Nanobody edits at the strand surface of a DUF4258 domain-containing protein

The nanobody covers a surface made mostly of β-strands on its target, a DUF4258 domain-containing protein from Alphaproteobacteria. The strands present aliphatic, aromatic and polar side chains, and the site extends onto neighbouring loops.

Target sequence, possibly one domain of the protein: MAFSMTRHARERTTARNIPPMIVEMIVEYGDSRECGAGARSYVLTGNSMRAIRKVAGKEIAKVIEPYRTQKAYVIENAGRIITAAFAYTH

Starting nanobody sequence: EVQLVESGGGLVQPGGSLRLSCAASGGTSSFGFWGWFRQAPGKEREFVAAINSGDGDTAYADSVKGRFTISADNSKNTAYLQMNSLKPEDTAVYYCAKMRDVWELDWGQGTLVTVSS

Backbone model:
Amino acid sequence: MAFSMTRHARERTTARNIPPMIVEMIVEYGDSRECGAGARSYVLTGNSMRAIRKVAGKEIAKVIEPYRTQKAYVIENAGRIITAAFAYTH
Amino acid sequence: EVQLVESGGGLVQPGGSLRLSCAASGGTSSFGFWGWFRQAPGKEREFVAAINSGDGDTAYADSVKGRFTISADNSKNTAYLQMNSLKPEDTAVYYCAKMRDVWELDWGQGTLVTVSS
Repeated sequence: MAFSMTRHARERTTARNIPPMIVEMIVEYGDSRECGAGARSYVLTGNSMRAIRKVAGKEIAKVIEPYRTQKAYVIENAGRIITAAFAYTH
Repeated sequence: EVQLVESGGGLVQPGGSLRLSCAASGGTSSFGFWGWFRQAPGKEREFVAAINSGDGDTAYADSVKGRFTISADNSKNTAYLQMNSLKPEDTAVYYCAKMRDVWELDWGQGTLVTVSS
């Protein structure tokens, strides 16, 4: 299994608190839904973590799990990452 | 439930400036995403700018980079779009978006910006 960072993800995430590899994992394995005007939101779920463990292995899944529990999310529009951030709920 | 009210649109000459505002009311969001989108006549709605008010990160469409600046004021639950060096190509209805839920954005009604001599 090989992961590669997309050009859009790299360009969008170099000034963010979320590493580009993690953004790519959220986009590739996250659950997603269209949220209007062609924008799509992505977030890691339990199903996401099962898929990551199966494809990339247990050690990679351990690195990524904190981003699921902290509700890291990505919004994409037309192939461009327009935000990648942690939810600040409460 | 959350209401977004855009203001600040109008008619302006090329090279001019406008500042759009988007005030949110009727609820609070736990997410910091604000976005501005626009739709020119006969075209699809397109992304213009976004800010995450939690960490200040911004993103801009290439066509507006260097000319437009998005900002947010958490105390007023308001986002702004400062538009400088306006061109006829910027003519559009501008829509504000705010994340209500990880899966949903709320949208404003739109404010018309016309750039014409």

All structures and effects come from comparing computed models, and none is measured. Residues are numbered sequentially along each chain, without an antibody numbering scheme. Each trial is compared with the parent, the best design up to that point.

In the starting model, all three binding loops of the nanobody meet the target. In CDR1, Phe31 rests on target Tyr73 and Ala87, and Phe33 on target Ile75, Ile82 and Thr83. In CDR2, Asn52 hydrogen-bonds to target Tyr73. CDR3 spans target residues from Asp31 to Val43 and also reaches Tyr73 and Ile75. The binder framework adds contacts around target Ala37 and Arg80.

Trial 1 makes p.Gly54Leu in CDR2, and computed binding goes down. In the parent, binder Gly54 only grazes target Tyr88. The variant cannot be placed reliably on the target, so the contacts of the leucine are unknown. The loop may need the flexibility or small size of glycine here. The parent is retained.

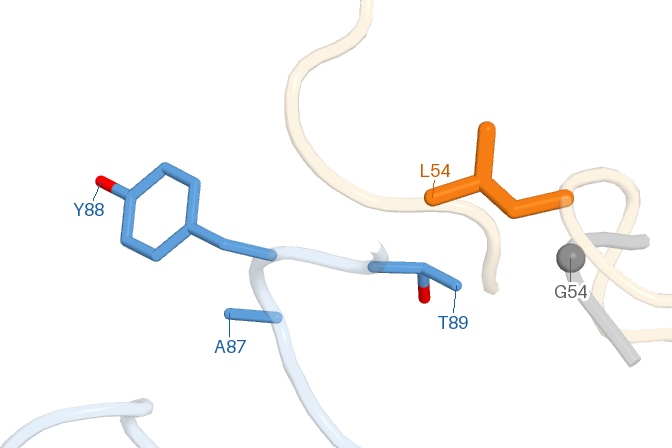
The p.Gly54Leu edit near target Ala87, Tyr88 and Thr89, with the old side chain in gray, the new one in orange and target residues in blue, as in all close-ups. Dashes in these pictures mark polar contacts in a single prediction; a bond that most other predictions lack is treated as absent in the text.

Trial 2 introduces p.Ser30Ala in CDR1 and leaves computed binding about the same. Binder Ser30 forms a hydrogen bond with target Tyr88 through the backbone atoms of both residues, and alanine keeps it. Because that bond does not involve the serine hydroxyl, removing the hydroxyl probably costs little. The edit is not carried forward.

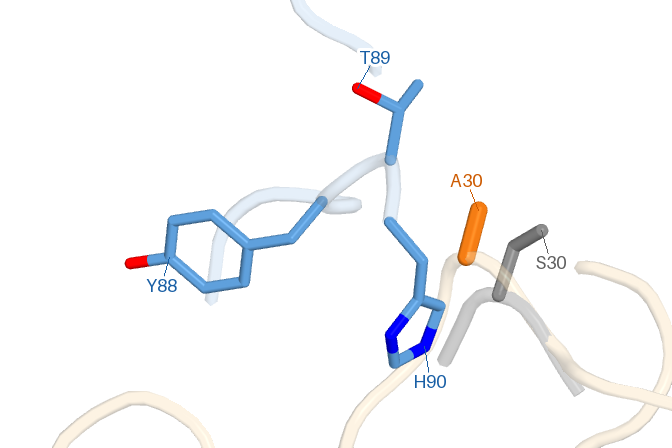
The p.Ser30Ala edit beside target Tyr88, Thr89 and His90.

In trial 3, p.Phe33Gly in CDR1 gives a far poorer predicted binder. The ring of binder Phe33 lies against target Ile75, Ile82 and Thr83, a largely nonpolar patch on the strands. With glycine, no dependable arrangement of the complex emerges. Removing the whole side chain presumably leaves the patch uncovered and gives up the benefit of shielding it from water. Phe33 stays.

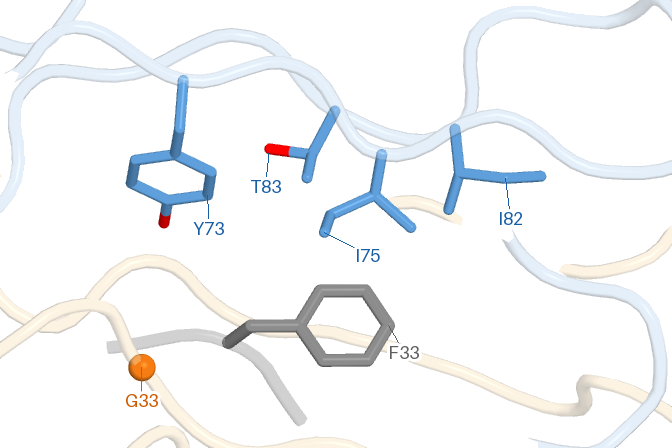
The p.Phe33Gly edit with target Tyr73, Ile75, Ile82 and Thr83.

Trial 4 tests p.Gly32Leu, also in CDR1, which is predicted to impair binding. Binder Gly32 sits between two interface phenylalanines and makes only marginal contact with target Tyr73 and Tyr88. The position of the variant on the target is uncertain. A leucine could crowd this space or shift the backbone that presents the flanking rings, and the edit is dropped.

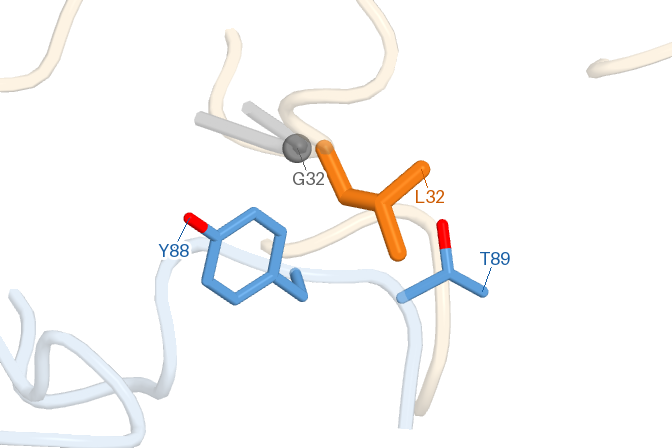
The p.Gly32Leu edit near target Tyr88 and Thr89.

Trial 5 combines p.Phe31Val, p.Phe33Lys, p.Asp57Leu and p.Met99His, and computed binding goes down sharply. In the parent, Phe31 and Phe33 provide the CDR1 packing, Met99 of CDR3 lies on target Tyr73 and Ile75, and Asp57 of CDR2 just reaches target Ala15. The variant's model is too uncertain to assign new contacts. A charged lysine facing the target isoleucines is a plausible liability, but the loss cannot be traced to any single edit. None is kept.

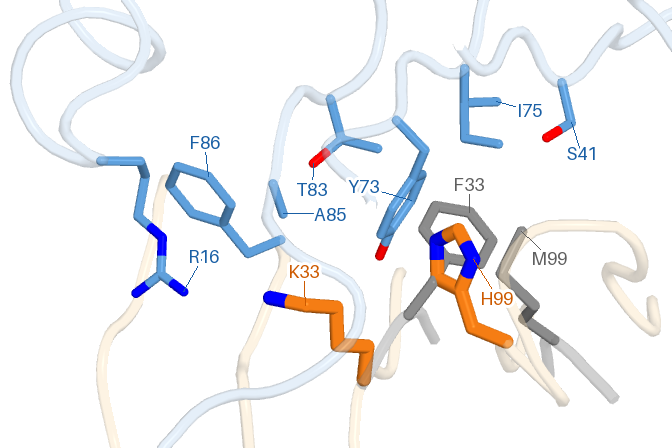
The p.Phe33Lys and p.Met99His edits among target residues including Ser41, Tyr73, Ile75 and Thr83.

With p.Asp55Leu in CDR2, the design in trial 6 is a poorer predicted binder. Binder Asp55 has only a glancing contact with target Asn17, and the leucine variant has no well-defined placement, so the contacts do not explain the decline. A polar side chain may better suit this part of the loop. The parent stands.

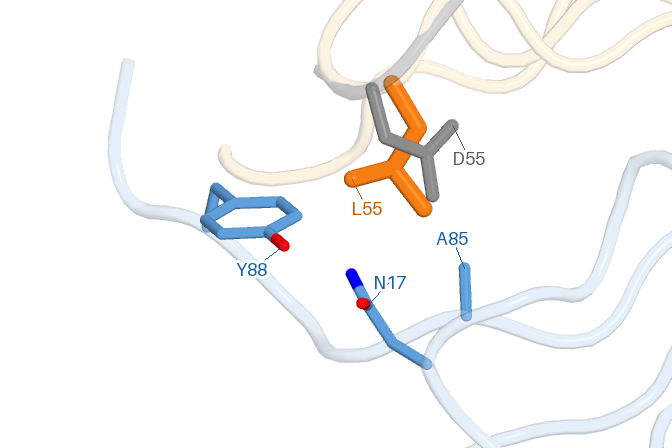
The p.Asp55Leu edit with target Asn17, Ala85 and Tyr88.

Trial 7 makes p.Leu105Phe in CDR3, and computed binding goes up. Binder Leu105 packs against target Cys35. Phenylalanine keeps that contact and also reaches target Ala39 and Ile75. The larger, flat ring appears to bridge nonpolar groups on separate strands, covering more surface without bringing a polar group that needs a partner. This design becomes the parent.

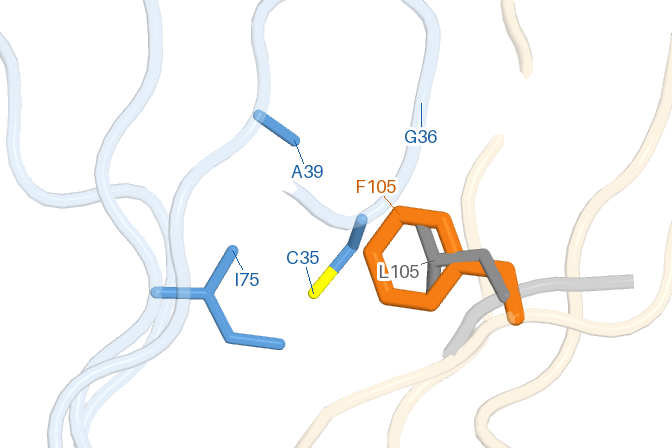
The p.Leu105Phe edit with target Cys35, Gly36, Ala39 and Ile75.

In trial 8, p.Ser30Met leaves predicted binding essentially unchanged. Methionine preserves the backbone hydrogen bond to target Tyr88. Elsewhere, the model gains hydrogen bonds from the backbone of binder Tyr60 to target Arg80 and between the backbones of binder Phe105 and target Cys35, with no evident benefit. Together with the alanine result, this suggests that side-chain size matters little at position 30. The parent keeps serine.

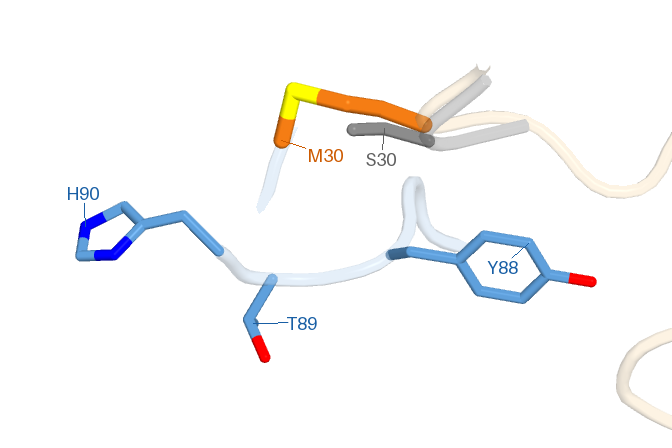
The p.Ser30Met edit beside target Tyr88, Thr89 and His90.

Trial 9 applies p.Ser30Val, p.Phe33Tyr, p.Asn52Tyr and p.Phe105Thr, which together are predicted to impair binding severely. The variant cannot be positioned with confidence, so only the parent's contacts offer clues. Tyrosine at binder position 33 adds a hydroxyl near the target isoleucines, and at position 52 it replaces a small amide that hydrogen-bonds to target Tyr73. Threonine at 105 is probably too short to span target Cys35, Ala39 and Ile75. Any of these could contribute, and the set is discarded.

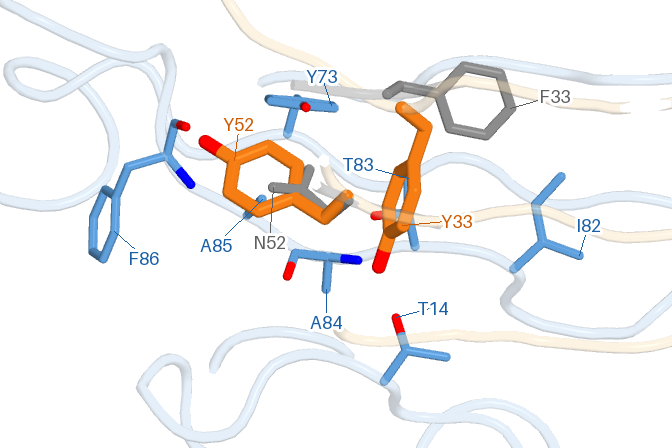
The p.Phe33Tyr and p.Asn52Tyr edits, laid onto the parent's pose, with target residues including Tyr73, Ile82, Thr83 and Ala84.

Trial 10 brings together p.Gly32Val, p.Asp57Asn, p.Ala59Gly and p.Glu104Gln, and the result is a much poorer predicted binder. In the parent, binder Gly32, Asp57 and Glu104 lightly brush target Tyr73, Arg16 and Cys35, respectively, while Ala59 of CDR2 sits against target Ile82. No trustworthy contacts are available for the variant. Added bulk at position 32, as in trial 4, and loss of the Ala59 methyl group are both possible causes that this trial does not separate. The parent is unchanged.

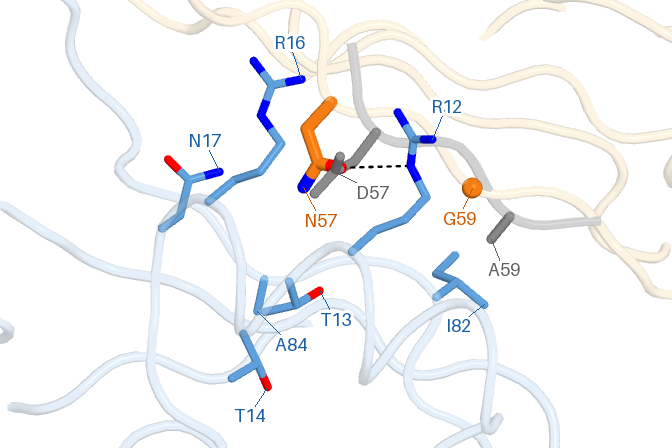
The p.Asp57Asn and p.Ala59Gly edits with target residues including Arg16, Asn17, Ile82 and Ala84.

In trial 11, the edits are p.Ser30Asp, p.Phe31Asp, p.Ala59Leu and p.Phe105Tyr, and computed binding goes down steeply. The model leaves the bound arrangement unresolved. Aspartate at binder position 31 puts a charge where a ring covered target Tyr73 and Ala87, and leucine at 59 may be too large beside target Ile82. Tyrosine at 105 adds a hydroxyl to a ring in mostly nonpolar surroundings. Their individual effects are unknown, and none is adopted.

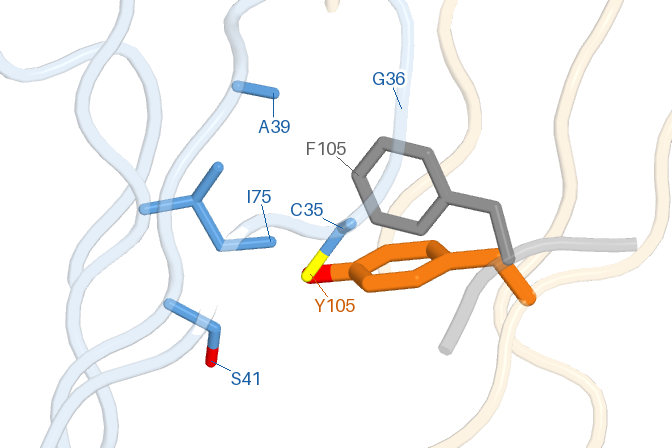
The p.Phe105Tyr edit, laid onto the parent's pose, with target Cys35, Gly36, Ala39, Ser41 and Ile75.

Trial 12 tests p.Phe33Glu, which is predicted to impair binding greatly. The ring that covers target Ile75, Ile82 and Thr83 is gone, and the variant has no convincing fit to the target. Stripping water from a carboxylate is costly, and isoleucine side chains offer it no compensating bonds. Since glycine also fares badly here, the shared cause is probably lost hydrophobic packing, with charge as a possible added penalty. The parent is retained.

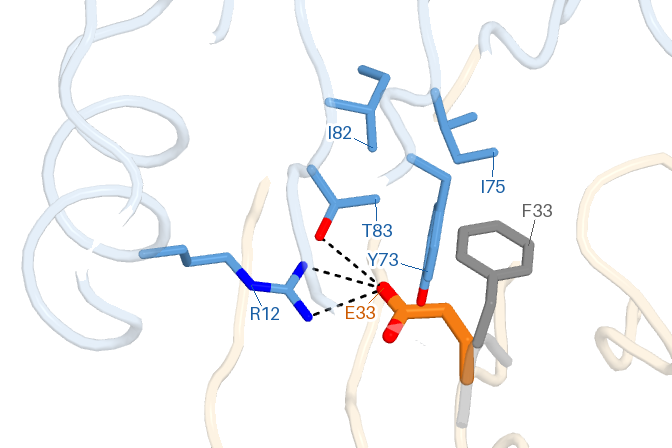
The p.Phe33Glu edit with target Arg12, Tyr73, Ile75, Ile82 and Thr83.

Trial 13 introduces p.Met99Ile in CDR3 and yields a poorer predicted binder. Binder Met99 touches both Tyr73 and Ile75 of the target, whereas isoleucine keeps only the Tyr73 contact. Both side chains are hydrophobic, so the difference probably lies in shape: isoleucine branches next to the backbone and may be unable to direct its bulk toward target Ile75. The edit is set aside.

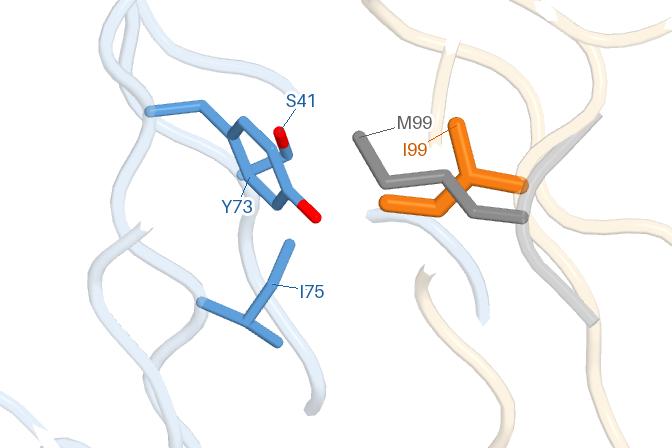
The p.Met99Ile edit with target Ser41, Tyr73 and Ile75.

Trial 14 combines p.Ser30Pro, p.Phe31Tyr, p.Asp55Asn and p.Trp103Tyr, and computed binding goes up. In CDR1, Pro30 packs against target Tyr88, where serine made a backbone hydrogen bond, and Tyr31 preserves the ring contacts with target Tyr73 and Ala87. In CDR2, the parent's Asp55 only skims target Arg16. Asn55 lies against that arginine, forms a backbone hydrogen bond to it, and also bonds to the backbone of target Ala84. Nearby, binder Asn52 gains a hydrogen bond to target Thr83.

In CDR3, Tyr103 keeps the tryptophan's contacts with target Ser32, Arg33 and Val43 and exchanges Asp31 for Ser41. The set thus conserves aromatic rings while adding polar contacts, perhaps because an asparagine side chain can donate hydrogen bonds that aspartate cannot. No edit can be credited alone, and all four pass into the new parent.

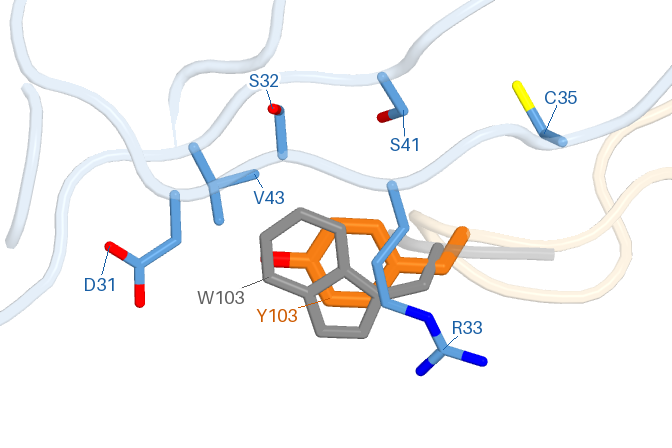
The p.Trp103Tyr edit with target Asp31, Ser32, Arg33, Cys35, Ser41 and Val43.

In trial 15, p.Phe33Leu makes the design a far poorer predicted binder. Leucine still meets target Ile75 and Thr83 but no longer reaches Ile82, and binder Phe105 loses its contacts with target Ala39 and Ile75. New contacts from binder Asp57 to target Thr83 and Ala84 do not compensate. Hydrophobicity alone therefore seems insufficient at position 33, where the full ring may both cover the patch and support neighbouring packing. The edit is not kept.

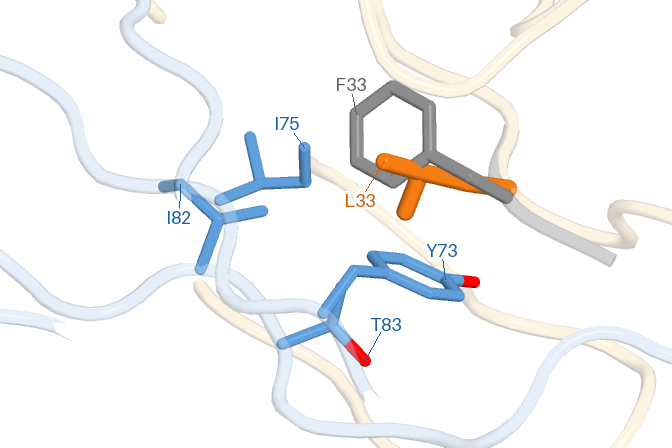
The p.Phe33Leu edit with target Tyr73, Ile75, Ile82 and Thr83.

Trial 16 makes p.Phe105Asp, and computed binding goes down by a wide margin. In the parent, binder Phe105 lies across target Cys35, Gly36, Ala39 and Ile75. The aspartate variant yields no reliable complex to inspect. A short, charged side chain is likely a poor match for this nonpolar surface, consistent with the advantage of phenylalanine over leucine. Phe105 stays.

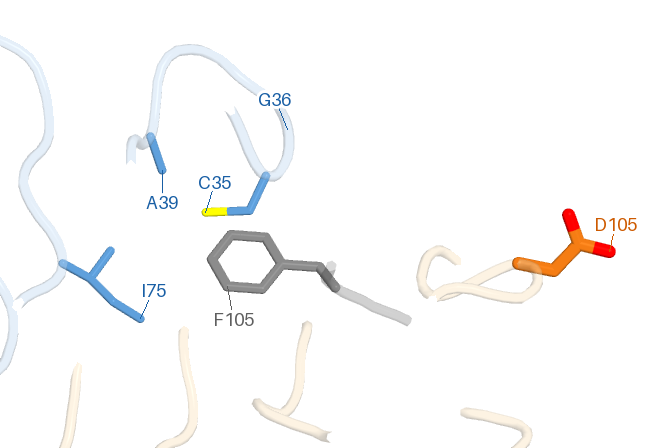
The p.Phe105Asp edit, laid onto the parent's pose, with target Cys35, Gly36, Ala39 and Ile75.

The edit in trial 17, p.Tyr103Ile, is predicted to impair binding strongly. Binder Tyr103 spreads over target Ser32, Arg33, Ser41 and Val43, while isoleucine touches only Arg33. Tryptophan and tyrosine both span this area, which suggests that it needs a broad aromatic side chain and that a compact aliphatic one falls short. The parent stands.

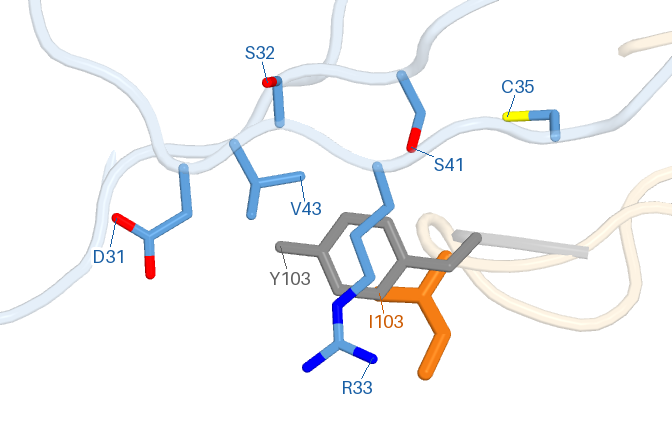
The p.Tyr103Ile edit with target Asp31, Ser32, Arg33, Cys35, Ser41 and Val43.

Trial 18 pairs p.Asp57Leu with p.Met99Leu and gives a better predicted binder. In the parent, binder Asp57 lies against target Arg16 and forms a salt bridge with it. Leu57 instead packs against target Thr83 and Ala84. Leu99 retains contact with both target Tyr73 and Ile75, which isoleucine did not, although binder Phe105 loses its own contact with Ile75.

Nonpolar packing at position 57 may be worth more than a salt bridge that competes with water, and leucine may fit at 99 because it branches farther from the backbone than isoleucine. Neither edit is tested alone, so the gain belongs to the pair. The presence of p.Asp57Leu in trial 5 as well shows how little a combined result says about one member. Both edits are carried forward.

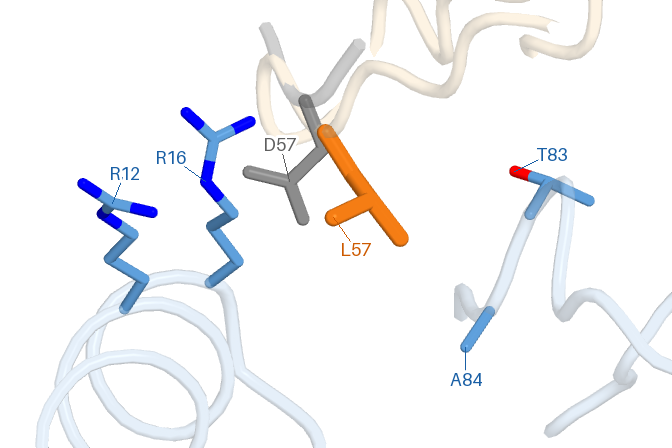
The p.Asp57Leu edit with target Arg12, Arg16, Thr83 and Ala84.

The design from trial 18 is the best overall and is a far better predicted binder than the starting nanobody. It carries p.Ser30Pro, p.Phe31Tyr, p.Asp55Asn, p.Asp57Leu, p.Met99Leu, p.Trp103Tyr and p.Leu105Phe, and its interface is modelled with confidence.

Final nanobody sequence: EVQLVESGGGLVQPGGSLRLSCAASGGTSPYGFWGWFRQAPGKEREFVAAINSGNGLTAYADSVKGRFTISADNSKNTAYLQMNSLKPEDTAVYYCAKLRDVYEFDWGQGTLVTVSS

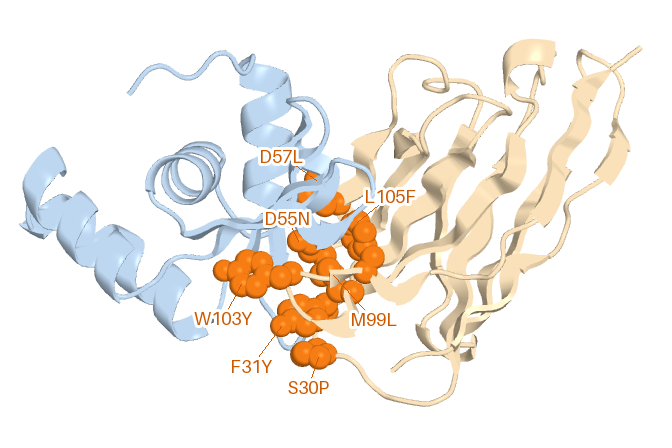
The whole final complex, with the target in pale blue, the binder in pale orange and side chains that differ from the start as orange spheres.

The predictions favor a binder that lays aromatic side chains across the target strands. The clearest evidence supports phenylalanine at binder position 33, over target Ile75, Ile82 and Thr83; phenylalanine at 105, over target Cys35, Gly36 and Ala39; and a broad ring such as tyrosine at 103, over target Ser32, Arg33 and Ser41. At position 99, methionine or leucine reaches both target Tyr73 and Ile75.

Support is less direct, coming from combined edits, for an aromatic ring at binder position 31, leucine at 57, alanine at 59, and asparagines at 52 and 55 that hydrogen-bond to target Tyr73, Thr83 and the Ala84 backbone. Position 30 accepts several side chains, and in the final model Pro30 both packs against target Tyr88 and makes the backbone hydrogen bond. Framework contacts around target Ala37 and Arg80 persist but are untested. The predictions disfavor smaller or charged replacements at binder positions 33 and 105, isoleucine at 99 or 103, and a bulky leucine in place of Gly32, Gly54 or the polar residue at 55.